# Side-chain changes in a minibinder against a DUF1801 domain-containing protein

The target was a DUF1801 domain-containing protein from Verrucomicrobiaceae.

Target sequence: MNKQPAPETMDEYLAQLSPGIREILETVRLIVKEEIPEATETIGYQMPAFKVERIFFYFAAFKKHLGIYPPVNGDDSLLKDLAPYLGPKNNLKFPFSQPIPYELIRRVVRTLAKQYAKR

Starting 92-residue binder: GMSKEEKRREAKRMFEEMMKEAEGDDEEPDDIRNILIQIKFARLERRERRGEEEEEEEEESEYIYQNFRIAKRMKKMSSSEQEKYLERLRNQ

In silico complex, binder last:
């Protein structure tokens, strides 16, 4: 784990993941590209991120869950649907042991891009 | 004083150290990233609410370094204390 250098690109990061986990994060990658075609890929805090003028979406594989940042605010309907996936500090955690709710994640992408991408 | 590039390099080194010390705990690396990102976005929200221009390159470097220092402090706080701290950052 810590024996490899930190990835400098999204491709490098994803290549380090097991096949099943890689497929999940590649799907999230695709969702962002579909929703925000002008976004570019980058790395922040040693994890995949997307930016337009600014970074608006980070995601990473942890041992047992997919993490997504920053937290969602200001959309009560989305927050209600996200409630099962909120950690105690409002971080979004999607357990790999359960089906990943890709359409919910798509809503998160759209909301965060609207709030933070500076399009 | 440190140059912008030196501040970035120092912040990266400190982050890598925190991640290395947190190895073997799935929640600790998630918490560290969450704290740093929430600080970043709290400052962004404040700036936008105030109608302020984007920060200059030099000020950006200073915030990167300061955010790391704040994150180390916040890591020791309870979730309730962290949320209060973030709210103050948003509303300054």
């Amino acid at each position: 784990m810590n024996k490899q250098p930190a990835p400098e690109t999204m491709d490098e990061y994803l290549a380090q993941l097991s096949p099943g986990i890689r497929e999940i994060l590649e799907t999230v990658r695709l969702i962002v590209k579909e929703e925000i075609p002008e976004a570019t890929e980058t790395i922040g805090y040693q994890m995949p991120a997307f930016k337009v003028e600014r970074i608006f979406f980070y995601f990473a594989a942890f041992k047992k869950h997919l993490g997504i940042y920053p937290p969602v605010n200001g959309d009560d309907s989305l927050l209600k649907d996200l409630a099962p996936y909120l950690g105690p500090k409002n971080n979004l955690k999607f357990p790999f042991s359960q089906p990943i709710p890709y359409e919910l994640i798509r809503r998160v992408v759209r909301t965060l891009a609207k709030q933070y991408a500076k399009r | 004083g440190m140059s912008k590039e030196e501040k970035r390099r120092e912040a990266k080194r400190m982050f890598e150290e925190m991640m290395k010390e947190a190895e073997g705990d799935d929640e600790e690396p998630d918490d560290i990233r969450n704290i740093l990102i929430q600080i970043k976005f709290a400052r962004l929200e404040r700036r936008e609410r105030r109608g302020e221009e984007e920060e200059e390159e030099e000020e950006e470097s200073e915030y990167i370094y300061q955010n790391f220092r704040i994150a180390k402090r916040m890591k020791k706080m309870s979730s309730s204390e962290q949320e209060k701290y973030l709210e103050r950052l948003r509303n300054q």

All structures and binding changes were computed from predicted interfaces rather than measured.

## Round 1: S79H

S79H left the predicted stability of the complex about unchanged. Like the serine, binder His79 in helix 5 lay against target Lys89. It added a hydrogen bond to the backbone of target Pro88, without evident benefit, and the starting design remained the parent.

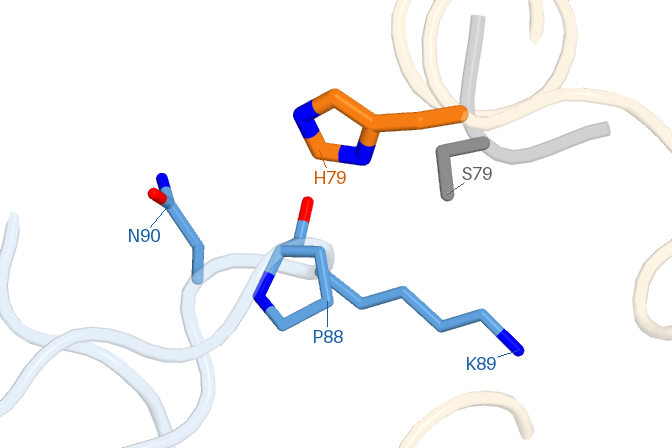
S79H near target Pro88 and Lys89, with the old side chain gray, the new one orange and target residues blue. In every panel, a dashed line is a polar contact in that particular model; some don't hold up in repeat predictions, and the text doesn't count them.

## Round 2: I37S+L44Q+E45L

Carrying I37S+L44Q+E45L, the binder formed a far weaker predicted interaction than the parent, and could not be placed reliably. In the parent's helix 2, Ile37 had nestled among target Tyr45, Tyr58, Tyr69 and Pro70, Leu44 had met target Arg54 and Tyr116, and Glu45 had hydrogen-bonded to that same Tyr116. Losing nonpolar bulk and this bond plausibly cost binding, though the changes were not separable.

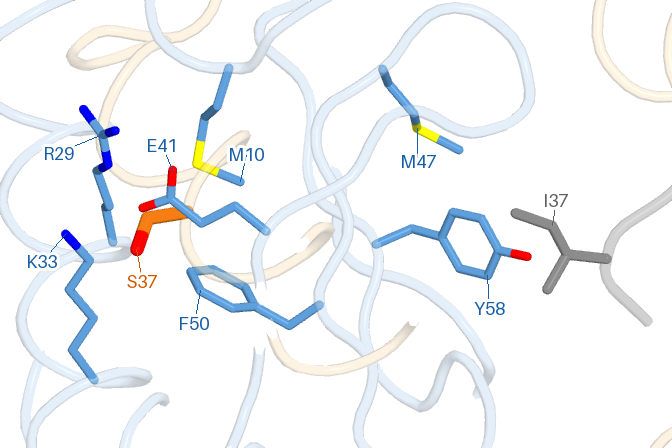
I37S laid onto the parent's pose, with target Met47, Phe50 and Tyr58.

## Round 3: I37M

I37M came out behind the parent in predicted binding. Binder Met37 still reached target Tyr45, Tyr58 and Tyr69 but lost Pro70, and the binder shifted. A compact, branched side chain apparently fitted this site better than a long, flexible one.

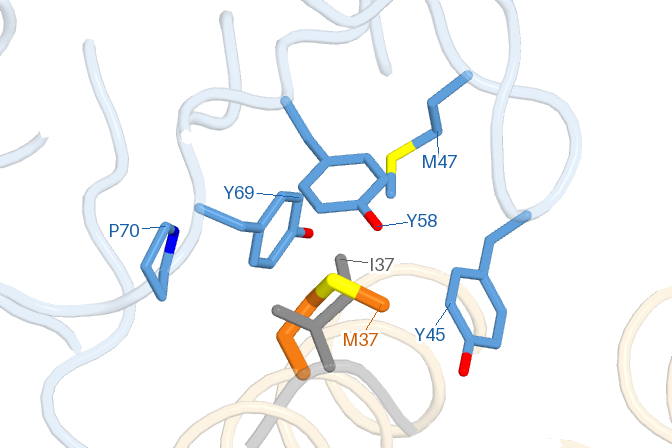
I37M among target Tyr45, Tyr58, Tyr69 and Pro70.

## Round 4: F15K+D31Y+K40I+F41W

F15K+D31Y+K40I+F41W severely hurt predicted binding and left the pose uncertain. Binder Phe15 had rested against target Tyr45 and Gln46, and binder Phe41 against target Tyr58, Pro70 and Tyr116. The binder's Asp31 had formed a salt bridge with target Lys89, and its Lys40 a hydrogen bond with target Tyr58. With aromatic and polar contacts altered together, no single cause could be assigned.

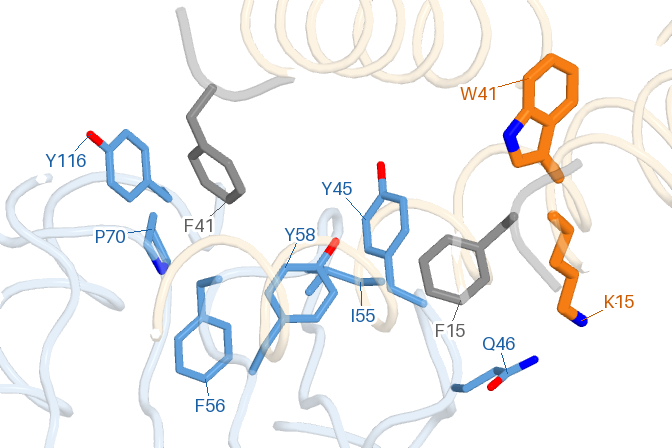
F41W and F15K laid onto the parent's pose, with target Tyr45, Gln46, Tyr58 and Tyr116.

## Round 5: I37S+F41Y+E45I

Against the target, I37S+F41Y+E45I was predicted to perform far worse than the parent, with no dependable binding geometry. As in round 2, the binder gave up the hydrophobic Ile37 and the side chain that bonded to target Tyr116, making both losses suspects. The hydroxyl added at binder position 41 could not be judged separately.

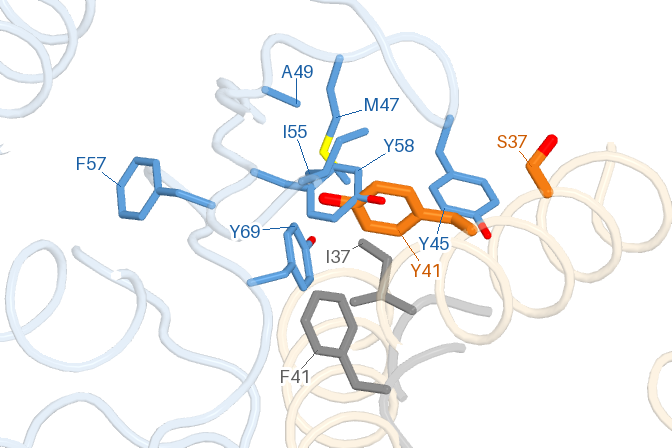
F41Y and I37S laid onto the parent's pose, with target Tyr45, Tyr58 and Tyr69.

## Round 6: L36I+Q38T+E48D

L36I+Q38T+E48D destabilized the modelled complex. Binder Ile36 kept the contact with target Tyr45, and binder Asp48 the salt bridge with target Arg54. The shorter binder Thr38, however, only grazed target Pro71 and lost the glutamine's hydrogen bond to the target Lys89 backbone, a plausible source of the decline.

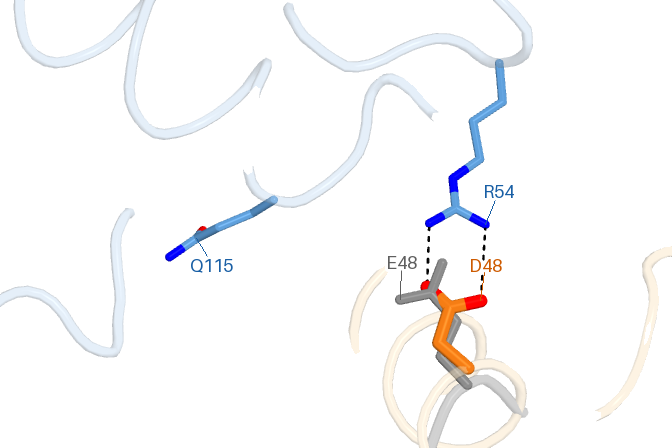
E48D near target Arg54 and Gln115.

## Round 7: K40W

With K40W, the predicted interaction was weaker than the parent's. Binder Lys40 had hydrogen-bonded to target Tyr58, whereas the tryptophan merely brushed target Tyr45. The large ring apparently gained too little contact to replace that bond.

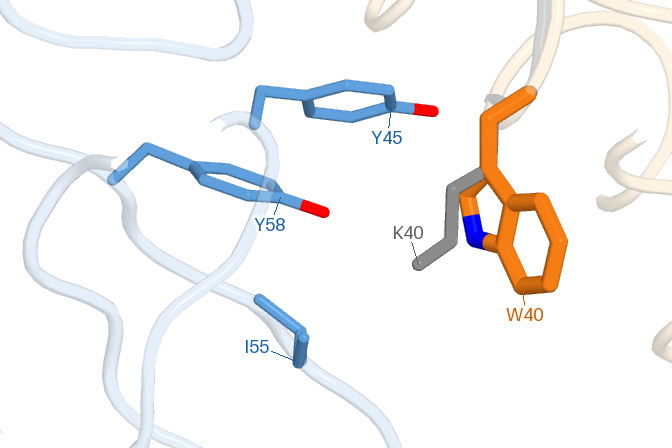
K40W near target Tyr45 and Tyr58.

## Round 8: E23S+K40I+L44M

E23S+K40I+L44M was expected to trail the parent. Binder Ile40 traded the bond to target Tyr58 for contact with Tyr45, while binder Met44 preserved the leucine's contacts and the loop's Ser23 lost a marginal one with target Met1. Elsewhere, the binder's Ile37 left target Tyr45 for Met47 and its Gln38 disengaged, suggesting that helix 2 sat less well.

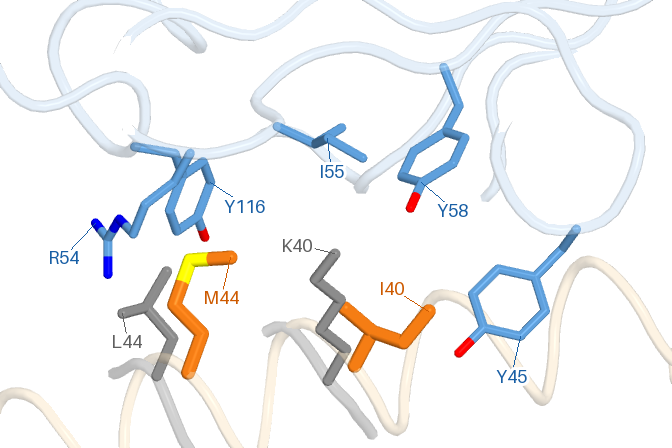
L44M and K40I near target Tyr45, Arg54, Tyr58 and Tyr116.

## Round 9: R33L

R33L helped predicted binding, and this variant became the parent. Binder Arg33, in helix 2, had touched target Tyr45 and Met47 and hydrogen-bonded to the Tyr45 backbone. Leucine gave up the bond but kept both contacts and added target Phe62 and Tyr69. This largely nonpolar patch probably accommodated a branched hydrocarbon more readily than a charged group that is costly to strip of water.

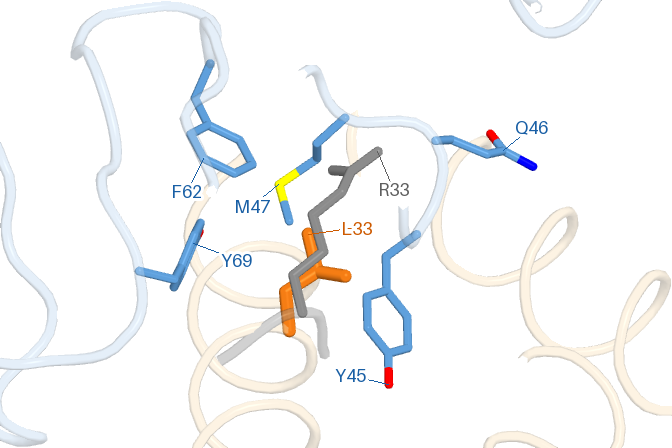
R33L among target Tyr45, Met47, Phe62 and Tyr69.

## Round 10: D26T+D30Q+L33N+E60T

D26T+D30Q+L33N+E60T performed far worse than the parent in the predictions, and its placement was unresolved. Binder Asp26 had hydrogen-bonded to the backbone of target Lys63 and Lys64, binder Asp30 to target His65, Tyr69 and Asn91, and binder Glu60, in helix 3, to the target Tyr45 backbone. Replacing these acids while putting polar asparagine into the patch held by binder Leu33 probably compounded the damage.

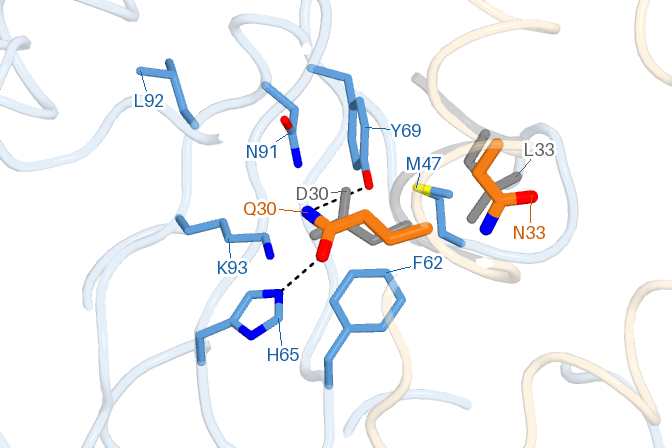
D30Q and L33N near target Met47, Phe62, His65, Tyr69 and Asn91.

## Round 11: E27G+L33M+L44K

The modelled complex was destabilized by E27G+L33M+L44K. Binder Gly27 forfeited the salt bridge with target Lys93, and binder Met33 kept target Tyr45 and Met47 but missed Phe62 and Tyr69. Binder Lys44 gained a hydrogen bond to the target Tyr116 backbone, while binder Glu48 lost its pairing with target Arg54. The losses seemingly outweighed the gains.

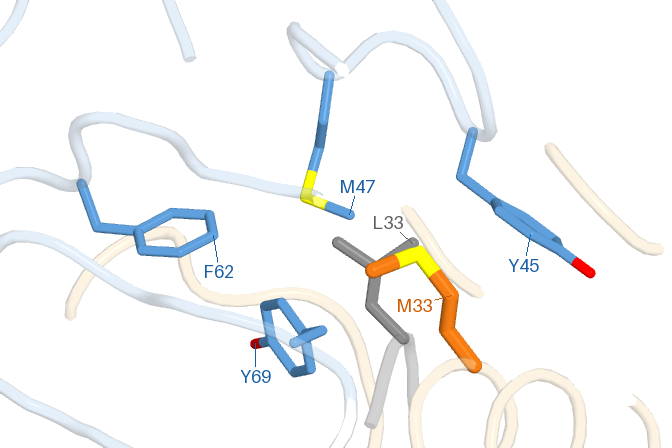
L33M near target Tyr45, Met47, Phe62 and Tyr69.

## Round 12: K20E+P29Q+L44R

Carrying K20E+P29Q+L44R, the binder formed a stronger predicted interaction and became the next parent. Binder Arg44 retained the leucine's contact with target Arg54, despite their like charges, and added a hydrogen bond to the backbone of target Ile55. Binder position 20 stayed off the interface, and position 29 still only skimmed target Phe62. The arginine was the most visible candidate, but replacing proline might also have steadied helix 2, where Asp31 regained its salt bridge with target Lys89.

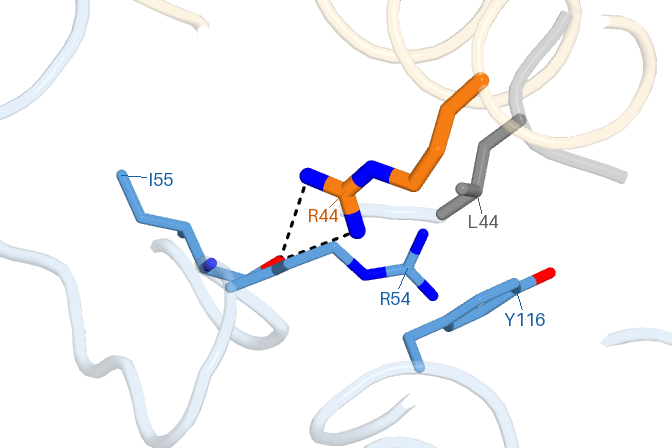
L44R near target Arg54, Ile55 and Tyr116.

## Round 13: E16T+N34R+E48D+E58D

E16T+N34R+E48D+E58D came out ahead in predicted binding and was carried forward. Binder Asn34 had touched target Tyr69 and Asn91 and bonded to the Lys89 backbone. The longer arginine spread across target Tyr69, Pro71, Lys89 and Asn91, bonding instead to Asn91, albeit close to the lysine's positive charge. Binder Asp48 formed salt bridges with target Arg54 and now also Arg119, while binder Thr16 and Asp58 made no lasting contact. Broader coverage and charge pairing may both have contributed, although E48D had also appeared in the weaker round 6 variant.

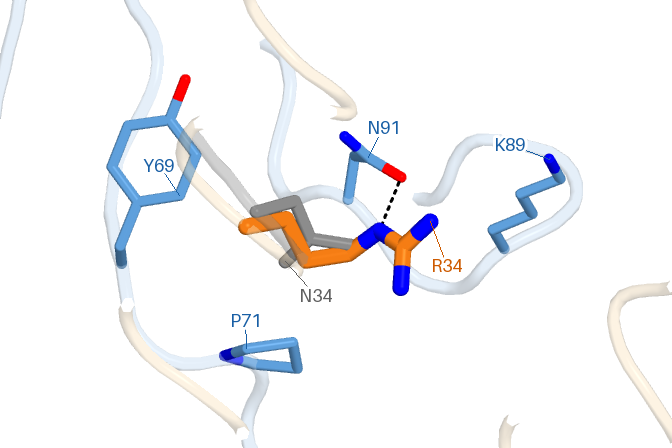
N34R among target Tyr69, Pro71, Lys89 and Asn91.

## Round 14: E23I+L33V+E54Y+E60I

E23I+L33V+E54Y+E60I hurt predicted binding. Binder Val33 retained the leucine's contacts with target Met47 and Tyr69, and position 23 had scarcely been engaged. The likelier cost was electrostatic, since the binder lost the salt bridges from its Glu54 to target Arg54 and Arg119 and from its Glu60 to target Lys51.

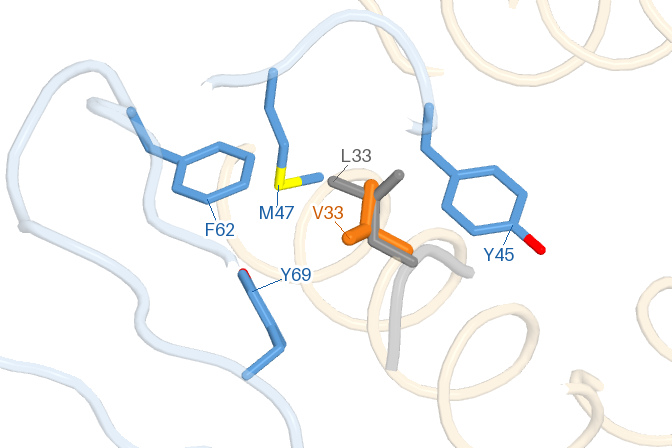
L33V near target Met47 and Tyr69.

## Round 15: E27W+R34Y+E60N+E62I

Against the target, E27W+R34Y+E60N+E62I was predicted to fare worse than the parent. Binder Tyr34 covered the same residues as the arginine, but binder Trp27 and Asn60 could not sustain the salt bridges to target Lys93 and Lys51. Binder Ile62 also lost the loop glutamate's hydrogen bonds to target Tyr45 and Tyr58. Removing acids again seemed the probable cause.

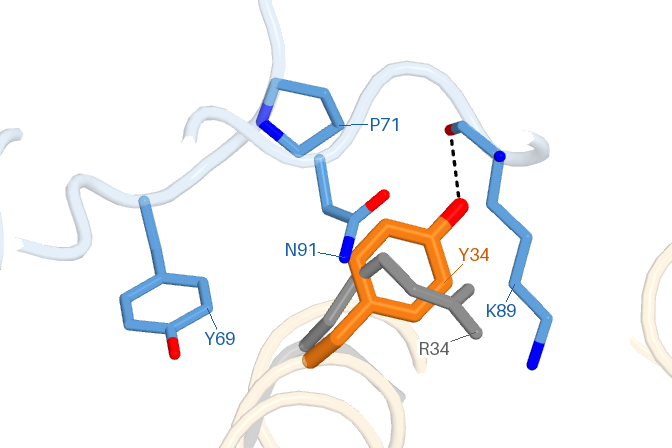
R34Y among target Tyr69, Pro71, Lys89 and Asn91.

## Round 16: F15L

F15L lowered the predicted stability of the complex. Binder Leu15, in helix 1, touched target Tyr45 and Gln46 as phenylalanine had, so its own contacts did not explain the result. The ring may have supported neighbouring residues, since binder Leu33 lost target Tyr69 and binder Arg34 its bond to target Asn91.

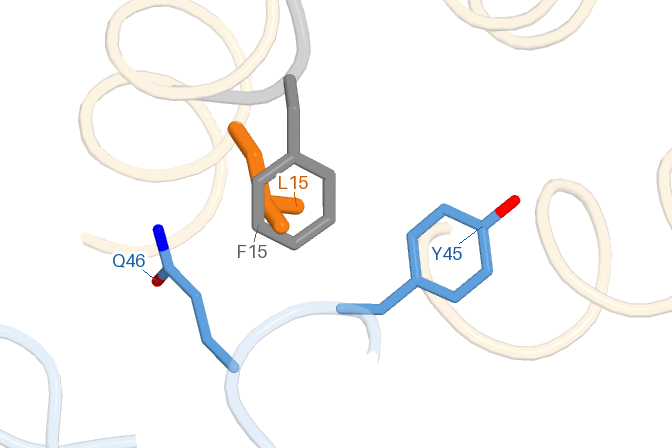
F15L beside target Tyr45 and Gln46.

## Round 17: I37V+I39T+K40H

With I37V+I39T+K40H, the predicted interaction roughly matched that of the parent, which was retained. Binder Val37, branched like isoleucine, kept all its contacts, including target Pro70, and binder position 39 remained unengaged. Binder His40 exchanged the hydrogen bond to target Tyr58 for one to Tyr45, perhaps compensating as tryptophan and isoleucine had not.

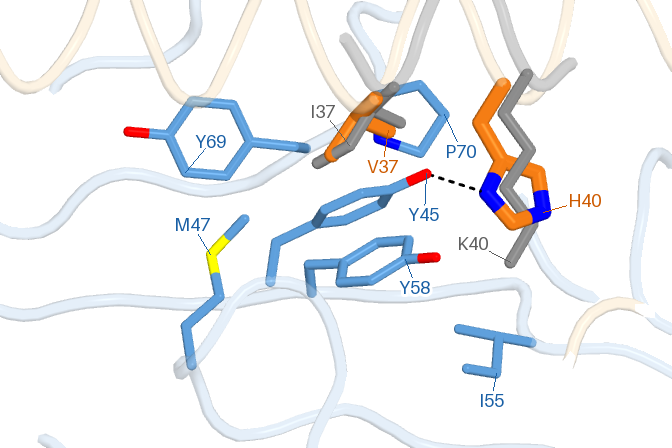
I37V and K40H near target Tyr45, Tyr58, Tyr69 and Pro70.

## Round 18: E28S+K40H+S79Y

E28S+K40H+S79Y came out about level with the parent in predicted binding and was not adopted. Binder His40 again bonded to target Tyr45, while position 28 stayed clear of the target. Binder Tyr79 met target Lys89 more fully than serine had, but as in round 1, a larger side chain here brought no evident gain.

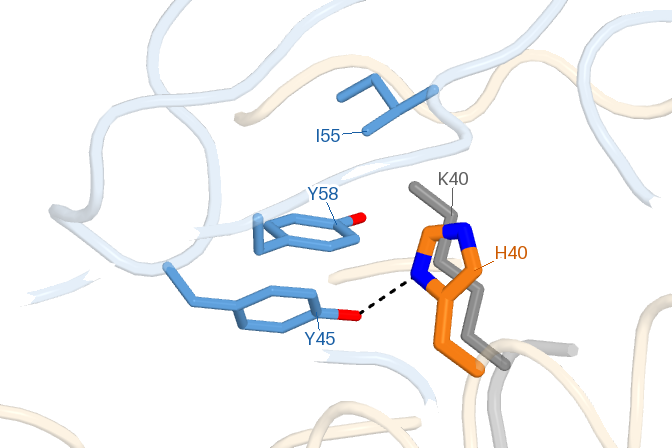
K40H near target Tyr45 and Tyr58.

## Round 19: I37R+R44Q+E60D

I37R+R44Q+E60D greatly hurt predicted binding. Binder Arg37 bonded to the target Gly44 backbone but lost Tyr45 and Pro70, and its charge probably suited the aromatic site poorly. Binder Gln44 lacked the arginine's bonds to the backbone of target Ile55 and Tyr116, and the shorter binder Asp60 no longer reached target Lys51.

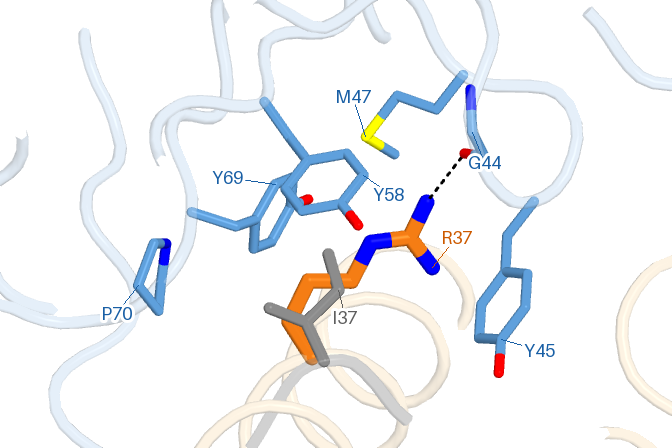
I37R near target Gly44, Tyr45, Tyr58, Tyr69 and Pro70.

## The final design

The best design came from round 13 and carried E16T+K20E+P29Q+R33L+N34R+L44R+E48D+E58D. It was predicted to bind far better than the starting binder, through a confidently modelled interface.

Final sequence: GMSKEEKRREAKRMFTEMMEEAEGDDEEQDDILRILIQIKFARRERRDRRGEEEEEEDEESEYIYQNFRIAKRMKKMSSSEQEKYLERLRNQ

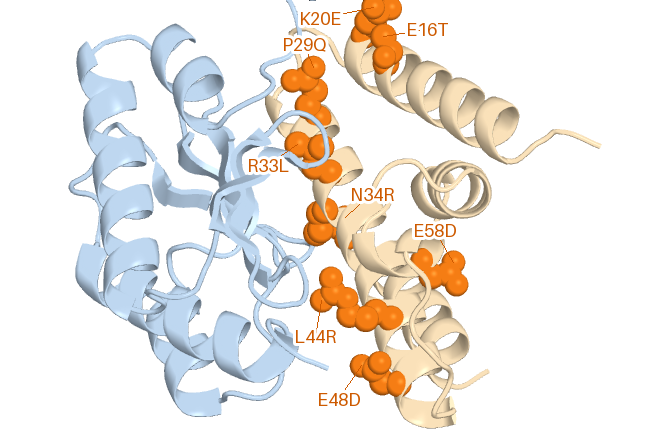
The final complex, with the target pale blue, the binder pale orange and side chains differing from the start as orange spheres.

## What the predictions favored

The predictions favored an interface carried by binder helix 2, with nonpolar side chains on the target's Tyr45, Met47, Tyr58, Tyr69 and Pro70. Binder position 37 suited isoleucine or valine, position 33 leucine rather than arginine, and position 15 phenylalanine rather than leucine. Binder Phe41 belonged to this core but was never changed alone. Position 40 appeared to need a hydrogen bond to a target tyrosine, supplied by lysine or histidine.

Around the core, the favored binder offered acids to the target's basic residues: Glu27 to Lys93, Asp31 to Lys89, Asp48 and Glu54 to Arg54 and Arg119, and Glu60 to Lys51. The binder's Asp26, Asp30 and Glu62 added hydrogen bonds, as did arginines at 34 and 44. Support for all these positions came only from combined changes.

The predictions argued against methionine, serine or arginine at binder position 37, tryptophan or isoleucine at 40, shortening Gln38, and removing the acids that engaged the target, although only I37M and K40W among these were tested alone.